The starting design is a nanobody of 119 residues, modelled against an acyl carrier protein from Cyanophyceae.

Target sequence: MDTQNILKTYISQTLLNDRQLVEIDDDLLGESIIDSMGVMQLVAFVEMTFNCKVPQSDITITNFRTIKAIDTYLSNRSL

Starting nanobody: QVKLQESGGGLVQPGESLTLSCAVSVRISSFDLMGWYRQAPGKQREMVASISDGGATNYLDSVKGRFTVSRDNTKNTVKLQMNSLKPEDTAIYYCNAFRLDESGYSDYWGQGTQVTVSS

A model of the two together, with the target as the first chain:
Amino acid sequence: MDTQNILKTYISQTLLNDRQLVEIDDDLLGESIIDSMGVMQLVAFVEMTFNCKVPQSDITITNFRTIKAIDTYLSNRSL
Amino acid sequence: QVKLQESGGGLVQPGESLTLSCAVSVRISSFDLMGWYRQAPGKQREMVASISDGGATNYLDSVKGRFTVSRDNTKNTVKLQMNSLKPEDTAIYYCNAFRLDESGYSDYWGQGTQVTVSS
Repeated sequence: MDTQNILKTYISQTLLNDRQLVEIDDDLLGESIIDSMGVMQLVAFVEMTFNCKVPQSDITITNFRTIKAIDTYLSNRSL
Repeated sequence: QVKLQESGGGLVQPGESLTLSCAVSVRISSFDLMGWYRQAPGKQREMVASISDGGATNYLDSVKGRFTVSRDNTKNTVKLQMNSLKPEDTAIYYCNAFRLDESGYSDYWGQGTQVTVSS
């Protein structure tokens, strides 16, 4: 999935500086892959890259726990 | 209200150790991540160590093998054991607690504690 690969690349290269591989089902918080500042940076990246606004009420565990969840969230917003 | 209070900072010589402690006013199991950040003068704040509710940890590369983050849910504390300290570790160290749930996110910071490693 192009969206999933975009997110995978951003997290691995920019947030983690290529220190580890990230899979689409990895629990980003539960596995301590990203931190609180990383979540904020990820939201900003999503808004810029996908030309959308993510309301604060949408920054939830359901929508942002995994790369797959973010992809699903973005797909549900598209029409 | 959630309050975080750091302690354990100070002035040390290279190679010495310090233990930072963060006391939290609520159960720390209510947070997805807790951890330690640091900020040196003129630099951006950077993550040093983080620990999830399930015990998964992550470390800044330059501190791996020297620093250990741990949590004690019964005492509502998070600790950072800092061994083999170097002058480059000099910074203000901040405790952070982060929760992401169905109603949104919550992000809490302590006031910071100074760590100075003489050169």

Residues are numbered sequentially along each chain, without an antibody numbering scheme. The structures and binding effects described here are all computed, and experiments could tell a different story.

The nanobody meets its target with all three CDR loops and part of its framework. In CDR3, F98 lies against target L29, S36 and V39, L100 against target L29 and I59 to I61, and Y105 against target Q56 and I59. CDR1 brings D32 and L33 to target L29 as well. In CDR2, S50, S52 and N58 form hydrogen bonds with target G30 and S32. Framework Y37 and CDR3 N96 both bond to target S36, while framework D61 forms a salt bridge with target R19.

Each round makes one or more replacements in the parent, the best design so far, and compares the result with it. Residues belong to the nanobody unless marked as the target's.

Once Y59→H is in the sequence, predicted affinity is about the same. The backbone of Y59, in CDR2, forms a hydrogen bond with target R19, which histidine only grazes. That peripheral bond seems to count for little, and the parent stays.

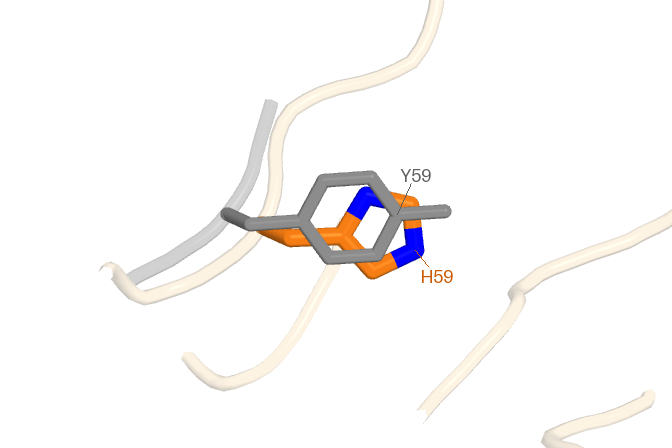
Close-up of Y59→H, with the old side chain in gray and the new in orange; target residues, blue in these views, are too distant to appear here. Here and below, any dashes link polar atoms that lie close in one sampled model; the text goes by what most predictions agree on, which may be fewer bonds.

F98→S appears, in the model, to impair binding severely. The phenylalanine ring covers target L29, S36 and V39, whereas the serine variant cannot be placed on the target with confidence. A small polar side chain probably leaves this largely hydrophobic patch uncovered. F98 is retained.

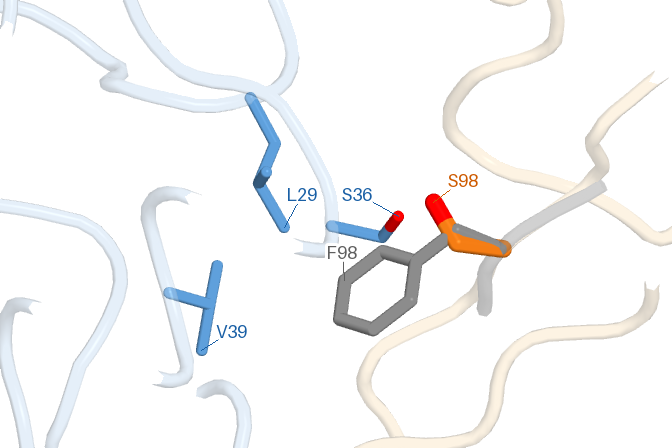
F98→S overlaid on the parent's pose, beside target L29, S36 and V39.

With S103→R, the nanobody is predicted to grip the target about as well as before. Serine at this CDR3 position makes no lasting contact, and arginine merely brushes target T60. The added charge finds no evident partner, and the replacement is set aside.

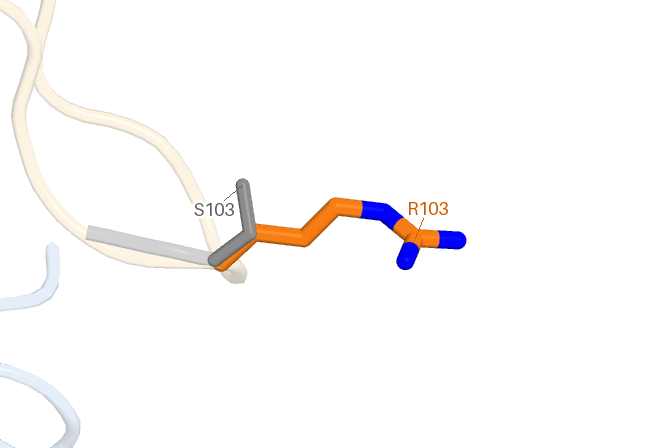
Close-up of S103→R, with no target residue near enough to be drawn.

For the D32→Y variant, computed binding deteriorates sharply. D32 rests against target L29, and with tyrosine there the model finds no reliable arrangement. The ring may be too bulky for this part of CDR1, or the lost charge may matter. The parent is unchanged.

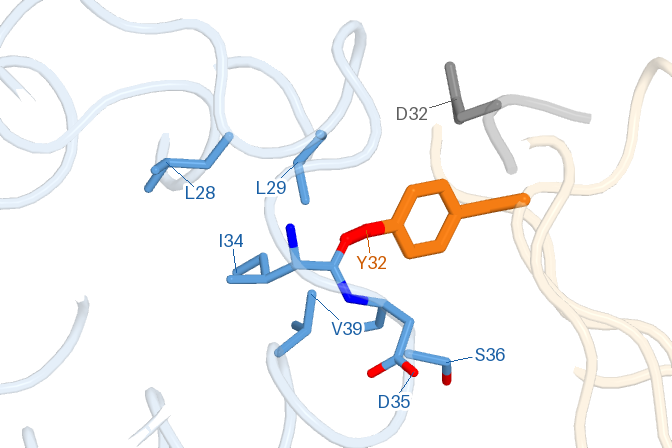
D32→Y near target L29, I34, D35, S36 and V39.

Once F98→H is in place, expected affinity is far lower. The contacts of F98 with target L29, S36 and V39 give way to an uncertain pose. Histidine is aromatic but smaller and more polar, which suggests that a ring alone is not enough for this surface. Phenylalanine stays.

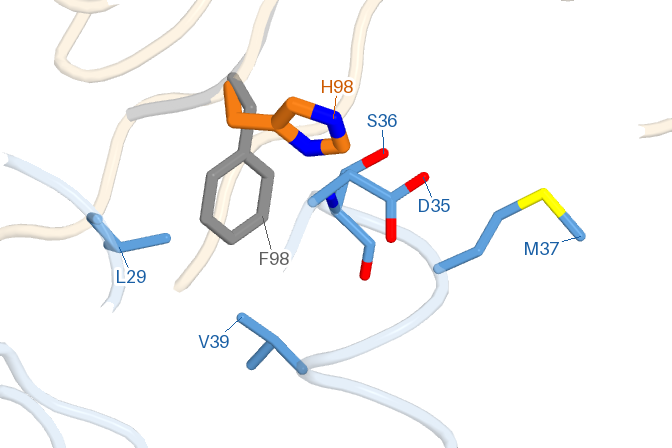
F98→H overlaid on the parent's pose, near target L29, S36, M37 and V39.

S103→D + D107→S appears to improve modelled binding greatly. Both positions lie in CDR3. D103 lightly touches target S57 and T60, S107 gives up the aspartate's faint contact with target S36, and F98 now also reaches target M40. Moving a negative charge away from the neighbourhood of target D35 and S36 may let the loop settle better, though neither replacement can be credited separately. This variant becomes the parent.

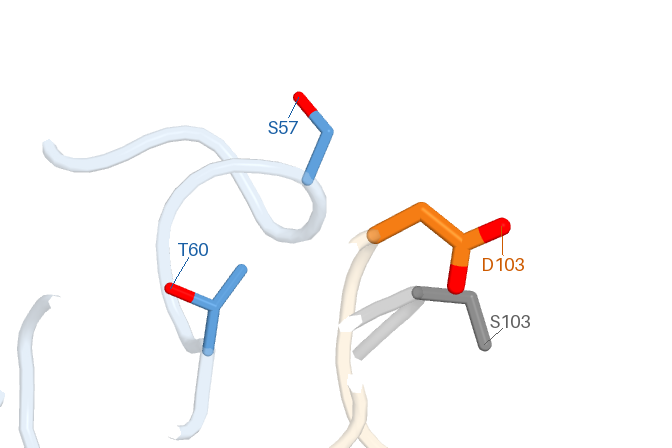
S103→D beside target S57 and T60.

With L33→Q + D101→S, the predicted grip is much worse. L33 fits against target L29, S32 and D35, and glutamine trades all this for a hydrogen bond to the backbone of target I34. Y105 gains contacts, but D32 leaves target L29, and Y37 and N96 lose their bonds to target S36. Since S101 preserves the backbone bond to target I61, the loss of leucine is the likelier cause. Neither replacement is kept.

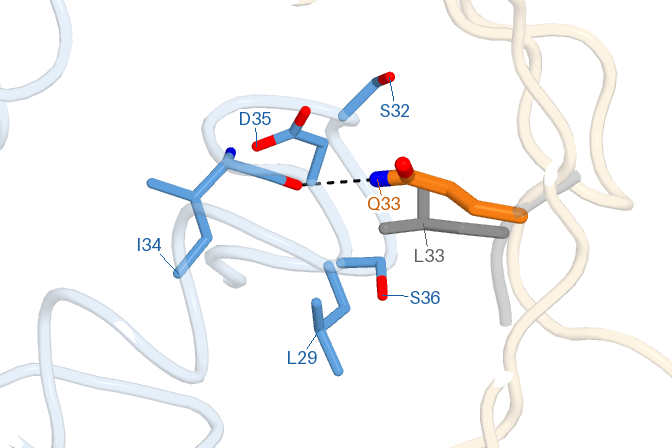
L33→Q among target L29, S32, I34, D35 and S36.

For the T57→L + L100→D variant, modelled binding collapses, leaving no dependable pose. T57, in CDR2, only skims target S32, but L100 nestles among target L29, I59, T60, I61 and F64. Burying a carboxylate in such a hydrophobic pocket is costly and plausibly explains the result, although T57→L may contribute. The pair is dropped.

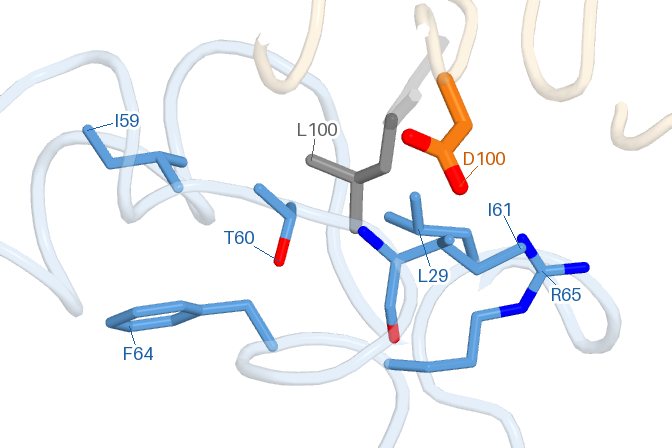
L100→D overlaid on the parent's pose, among target L29, I59, T60, I61 and F64.

Once F98→L is introduced, predicted affinity is far lower, and the pose is again uncertain. In this parent F98 spans target L29, S36, V39 and M40. Leucine is hydrophobic, so taken with serine and histidine it suggests that the site needs a broad, flat surface as well as a nonpolar one. The parent stands.

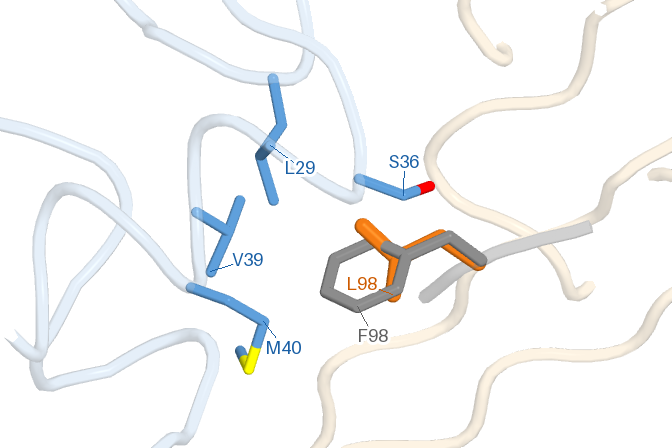
F98→L beside target L29, S36, V39 and M40.

F98→L + G104→P appears to weaken computed binding drastically. Here L98 reaches target S36 and V39 but misses L29 and M40. In CDR3, proline loses the light contacts of G104 with target Q56, S57, I59 and T60, while D32 slips off target L29. F98→L alone already causes a large predicted loss, so the proline's own effect is unclear. Both are discarded.

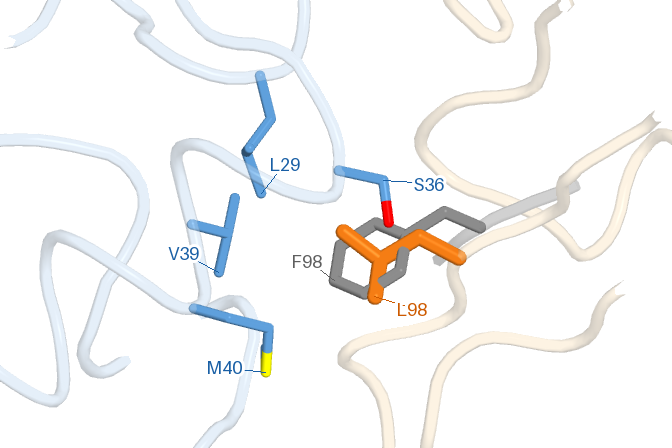
F98→L, in the variant also carrying G104→P, with target L29, S36, V39 and M40.

With I51→V + T57→G, the nanobody is predicted to grip the target better. Both CDR2 positions only graze target S32, before and after. Two hydrogen bonds actually disappear, from S50 to target S32 and from N58 to target R19, so the contacts do not explain the gain. Smaller residues may let the loop relax. The pair is carried forward in a new parent.

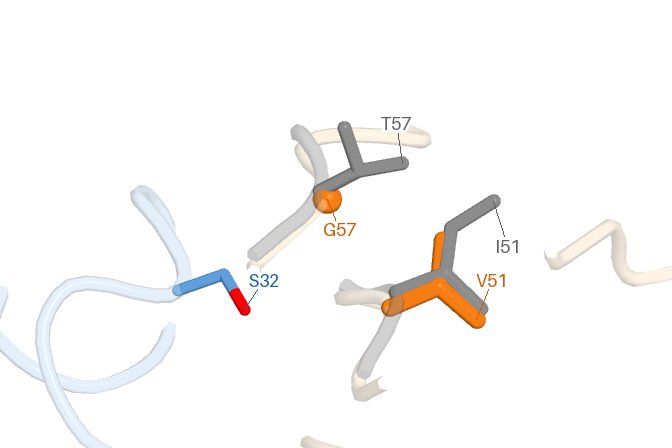
I51→V + T57→G near target S32.

For the N58→Y + N96→I variant, predicted binding deteriorates greatly, and no trustworthy pose emerges. N58 bonds to the backbone of target S32 and I33, and N96 to target S36. Tyrosine is probably too large to copy the first arrangement, and the isoleucine side chain cannot form hydrogen bonds. Either change could be responsible, and both asparagines stay.

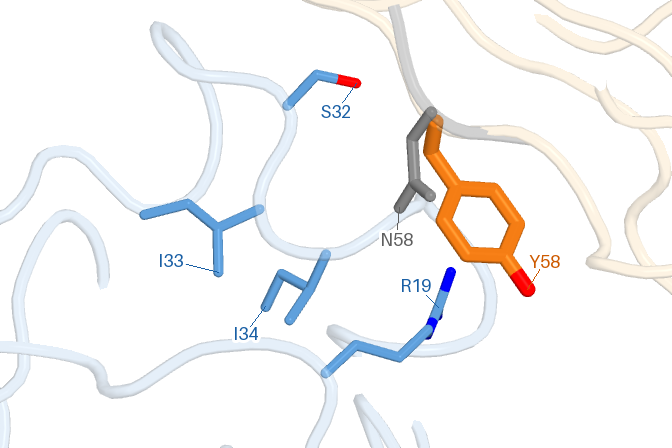
N58→Y overlaid on the parent's pose, near target R19, S32, I33 and I34.

Once V51→F + N58→S is in the sequence, expected affinity is essentially unchanged. F51 remains at the fringe of target S32, and S58 keeps the bond to that residue's backbone but not to target I33. Gains elsewhere, including a salt bridge from D32 to target R65, may offset losses such as the contact of A56 with target E31. A small polar residue seems adequate at 58, but the parent is retained.

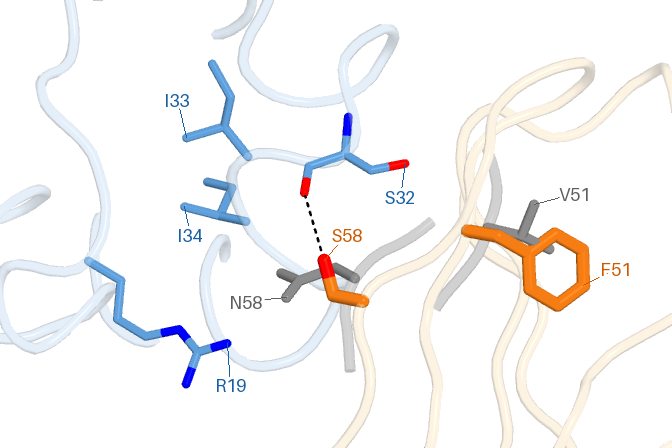
V51→F + N58→S with target R19, S32, I33 and I34.

Y105→W appears to impair binding in the model. Tryptophan touches the same target residues as tyrosine, M40, Q56 and I59, but the backbone-to-backbone hydrogen bond with target I59 is lost. The larger ring may push CDR3 out of alignment. Y105 is kept.

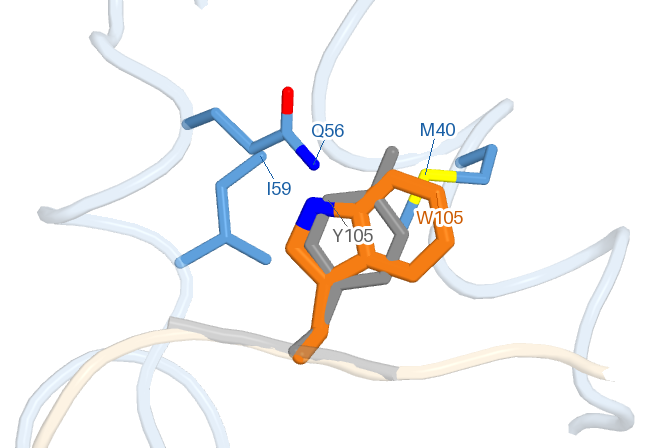
Y105→W beside target M40, Q56 and I59.

With N58→E + D103→R, the computed grip is far worse. E58 forms a salt bridge with target R19 but abandons the backbone of target S32 and I33, while R103, like the aspartate, only brushes target S57 and T60. D32 and F98 both lose touch with target L29. Arginine at 103 was neutral earlier, which casts suspicion on E58, though removing D103 could also matter. The parent stays.

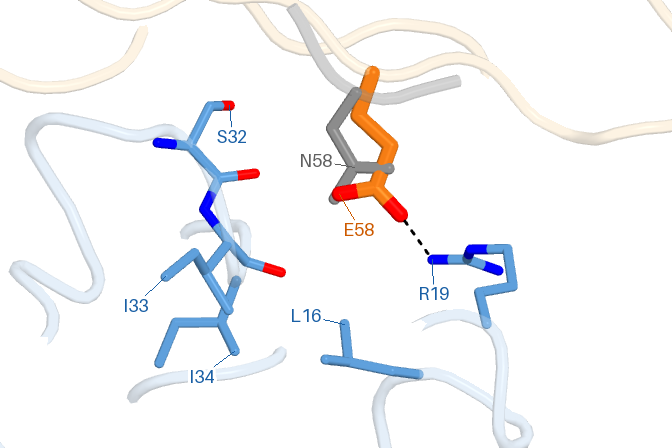
N58→E near target R19, S32, I33 and I34.

For the S107→M variant, predicted binding improves. Serine makes no steady contact, whereas methionine lies against target S36 and M37. D32 gains a salt bridge with target R65 and Y37 a bond to the backbone of target M37, although E102 loses its bond to target T62. A flexible nonpolar side chain probably suits the neighbouring target methionine and extends the buried surface. This variant becomes the parent.

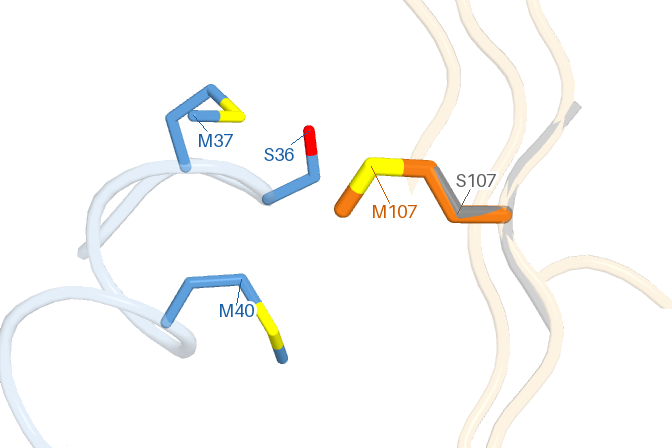
S107→M beside target S36, M37 and M40.

Once S50→N + N58→Y is in place, modelled affinity is far lower. N50 still bonds to target S32 and touches target D35, but Y58 loses the bonds to the backbone of target S32 and I33 and only skims target R19 and S32. L33 also parts from target S32. The pattern again points to position 58, although it is never changed alone. Neither replacement is adopted.

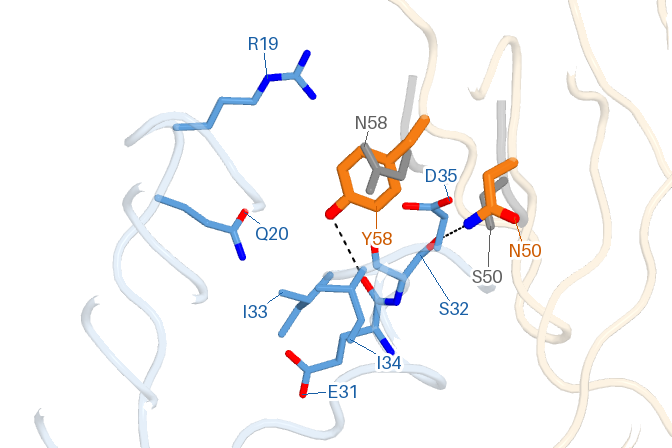
S50→N + N58→Y near target R19, E31, S32, I33 and D35.

D101→K appears to have little effect on predicted binding. This CDR3 residue bonds to target I61 backbone to backbone, and lysine does so too, which probably explains why even a charge reversal is tolerated. The result also supports L33→Q as the main cause of the earlier loss with D101→S. The parent keeps D101.

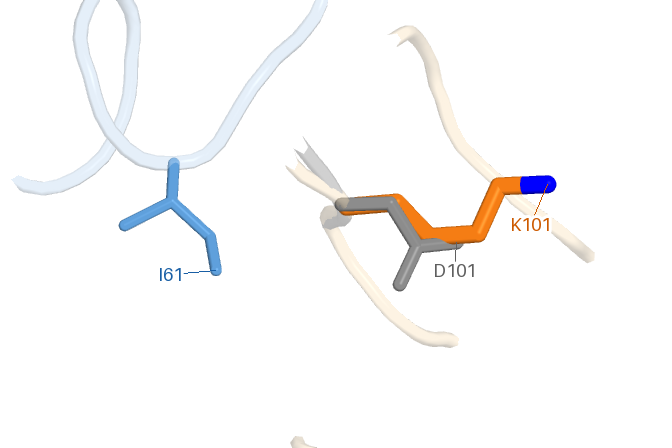
D101→K beside target I61.

With Y105→V + M107→Y, the expected grip is much worse. Valine retains only target M40, losing target Q56 and I59 along with the backbone bond. Y107 still touches target S36 but swaps side-chain contact with target M37 for a bond to its backbone. F98 loses target M40, L100 loses target F64, and D101 loses its bond to target I61. Much of CDR3 seems to loosen, though the two effects cannot be separated. The pair is rejected.

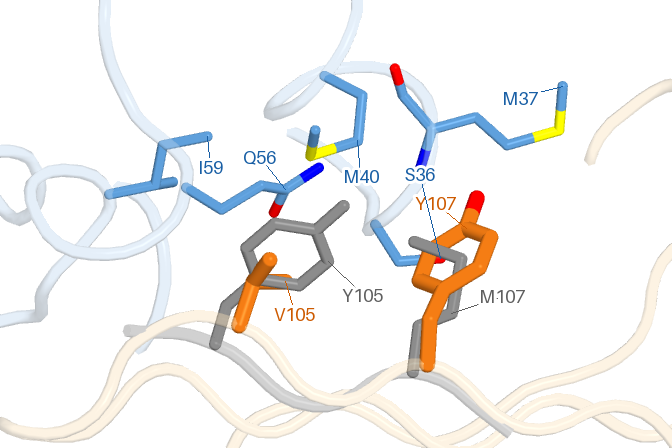
Y105→V + M107→Y with target S36, M37, M40, Q56 and I59.

The best design overall is therefore the parent that carries I51→V + T57→G + S103→D + D107→M, the last reached by way of serine. It is predicted to bind far better than the starting design, with a confidently modelled interface.

Final nanobody: QVKLQESGGGLVQPGESLTLSCAVSVRISSFDLMGWYRQAPGKQREMVASVSDGGAGNYLDSVKGRFTVSRDNTKNTVKLQMNSLKPEDTAIYYCNAFRLDEDGYSMYWGQGTQVTVSS

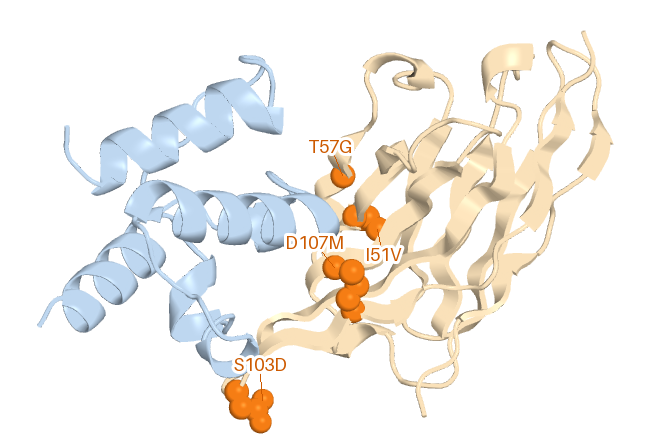
The final complex, with the target in pale blue, the nanobody in pale orange and the side chains that differ from the start as orange spheres.

For this target, the predictions favor hydrophobic coverage of the surface formed by its L29, V39, M40, I59, I61 and F64. Phenylalanine at 98 is the clearest requirement, since smaller or more polar residues all fare badly. Leucines at 33 and 100 also seem important, on the evidence of paired replacements. Tyrosine suits 105, where it accompanies a backbone bond to target I59, and methionine at 107 usefully extends the interface over target M37.

Around that core, the predictions favor compact polar side chains: aspartate at 32 near target R65, asparagine or serine at 58 against the backbone of target S32, and probably asparagine at 96, which joins Y37 in bonding to target S36. The pairing of V51 with G57 is also favored, while positions 59, 101 and 103 tolerate some change. Best avoided are charged or polar residues in the hydrophobic core, bulky rings at 32 or 58, and replacements that gain one salt bridge or hydrogen bond at the cost of close contact with target L29 and S32.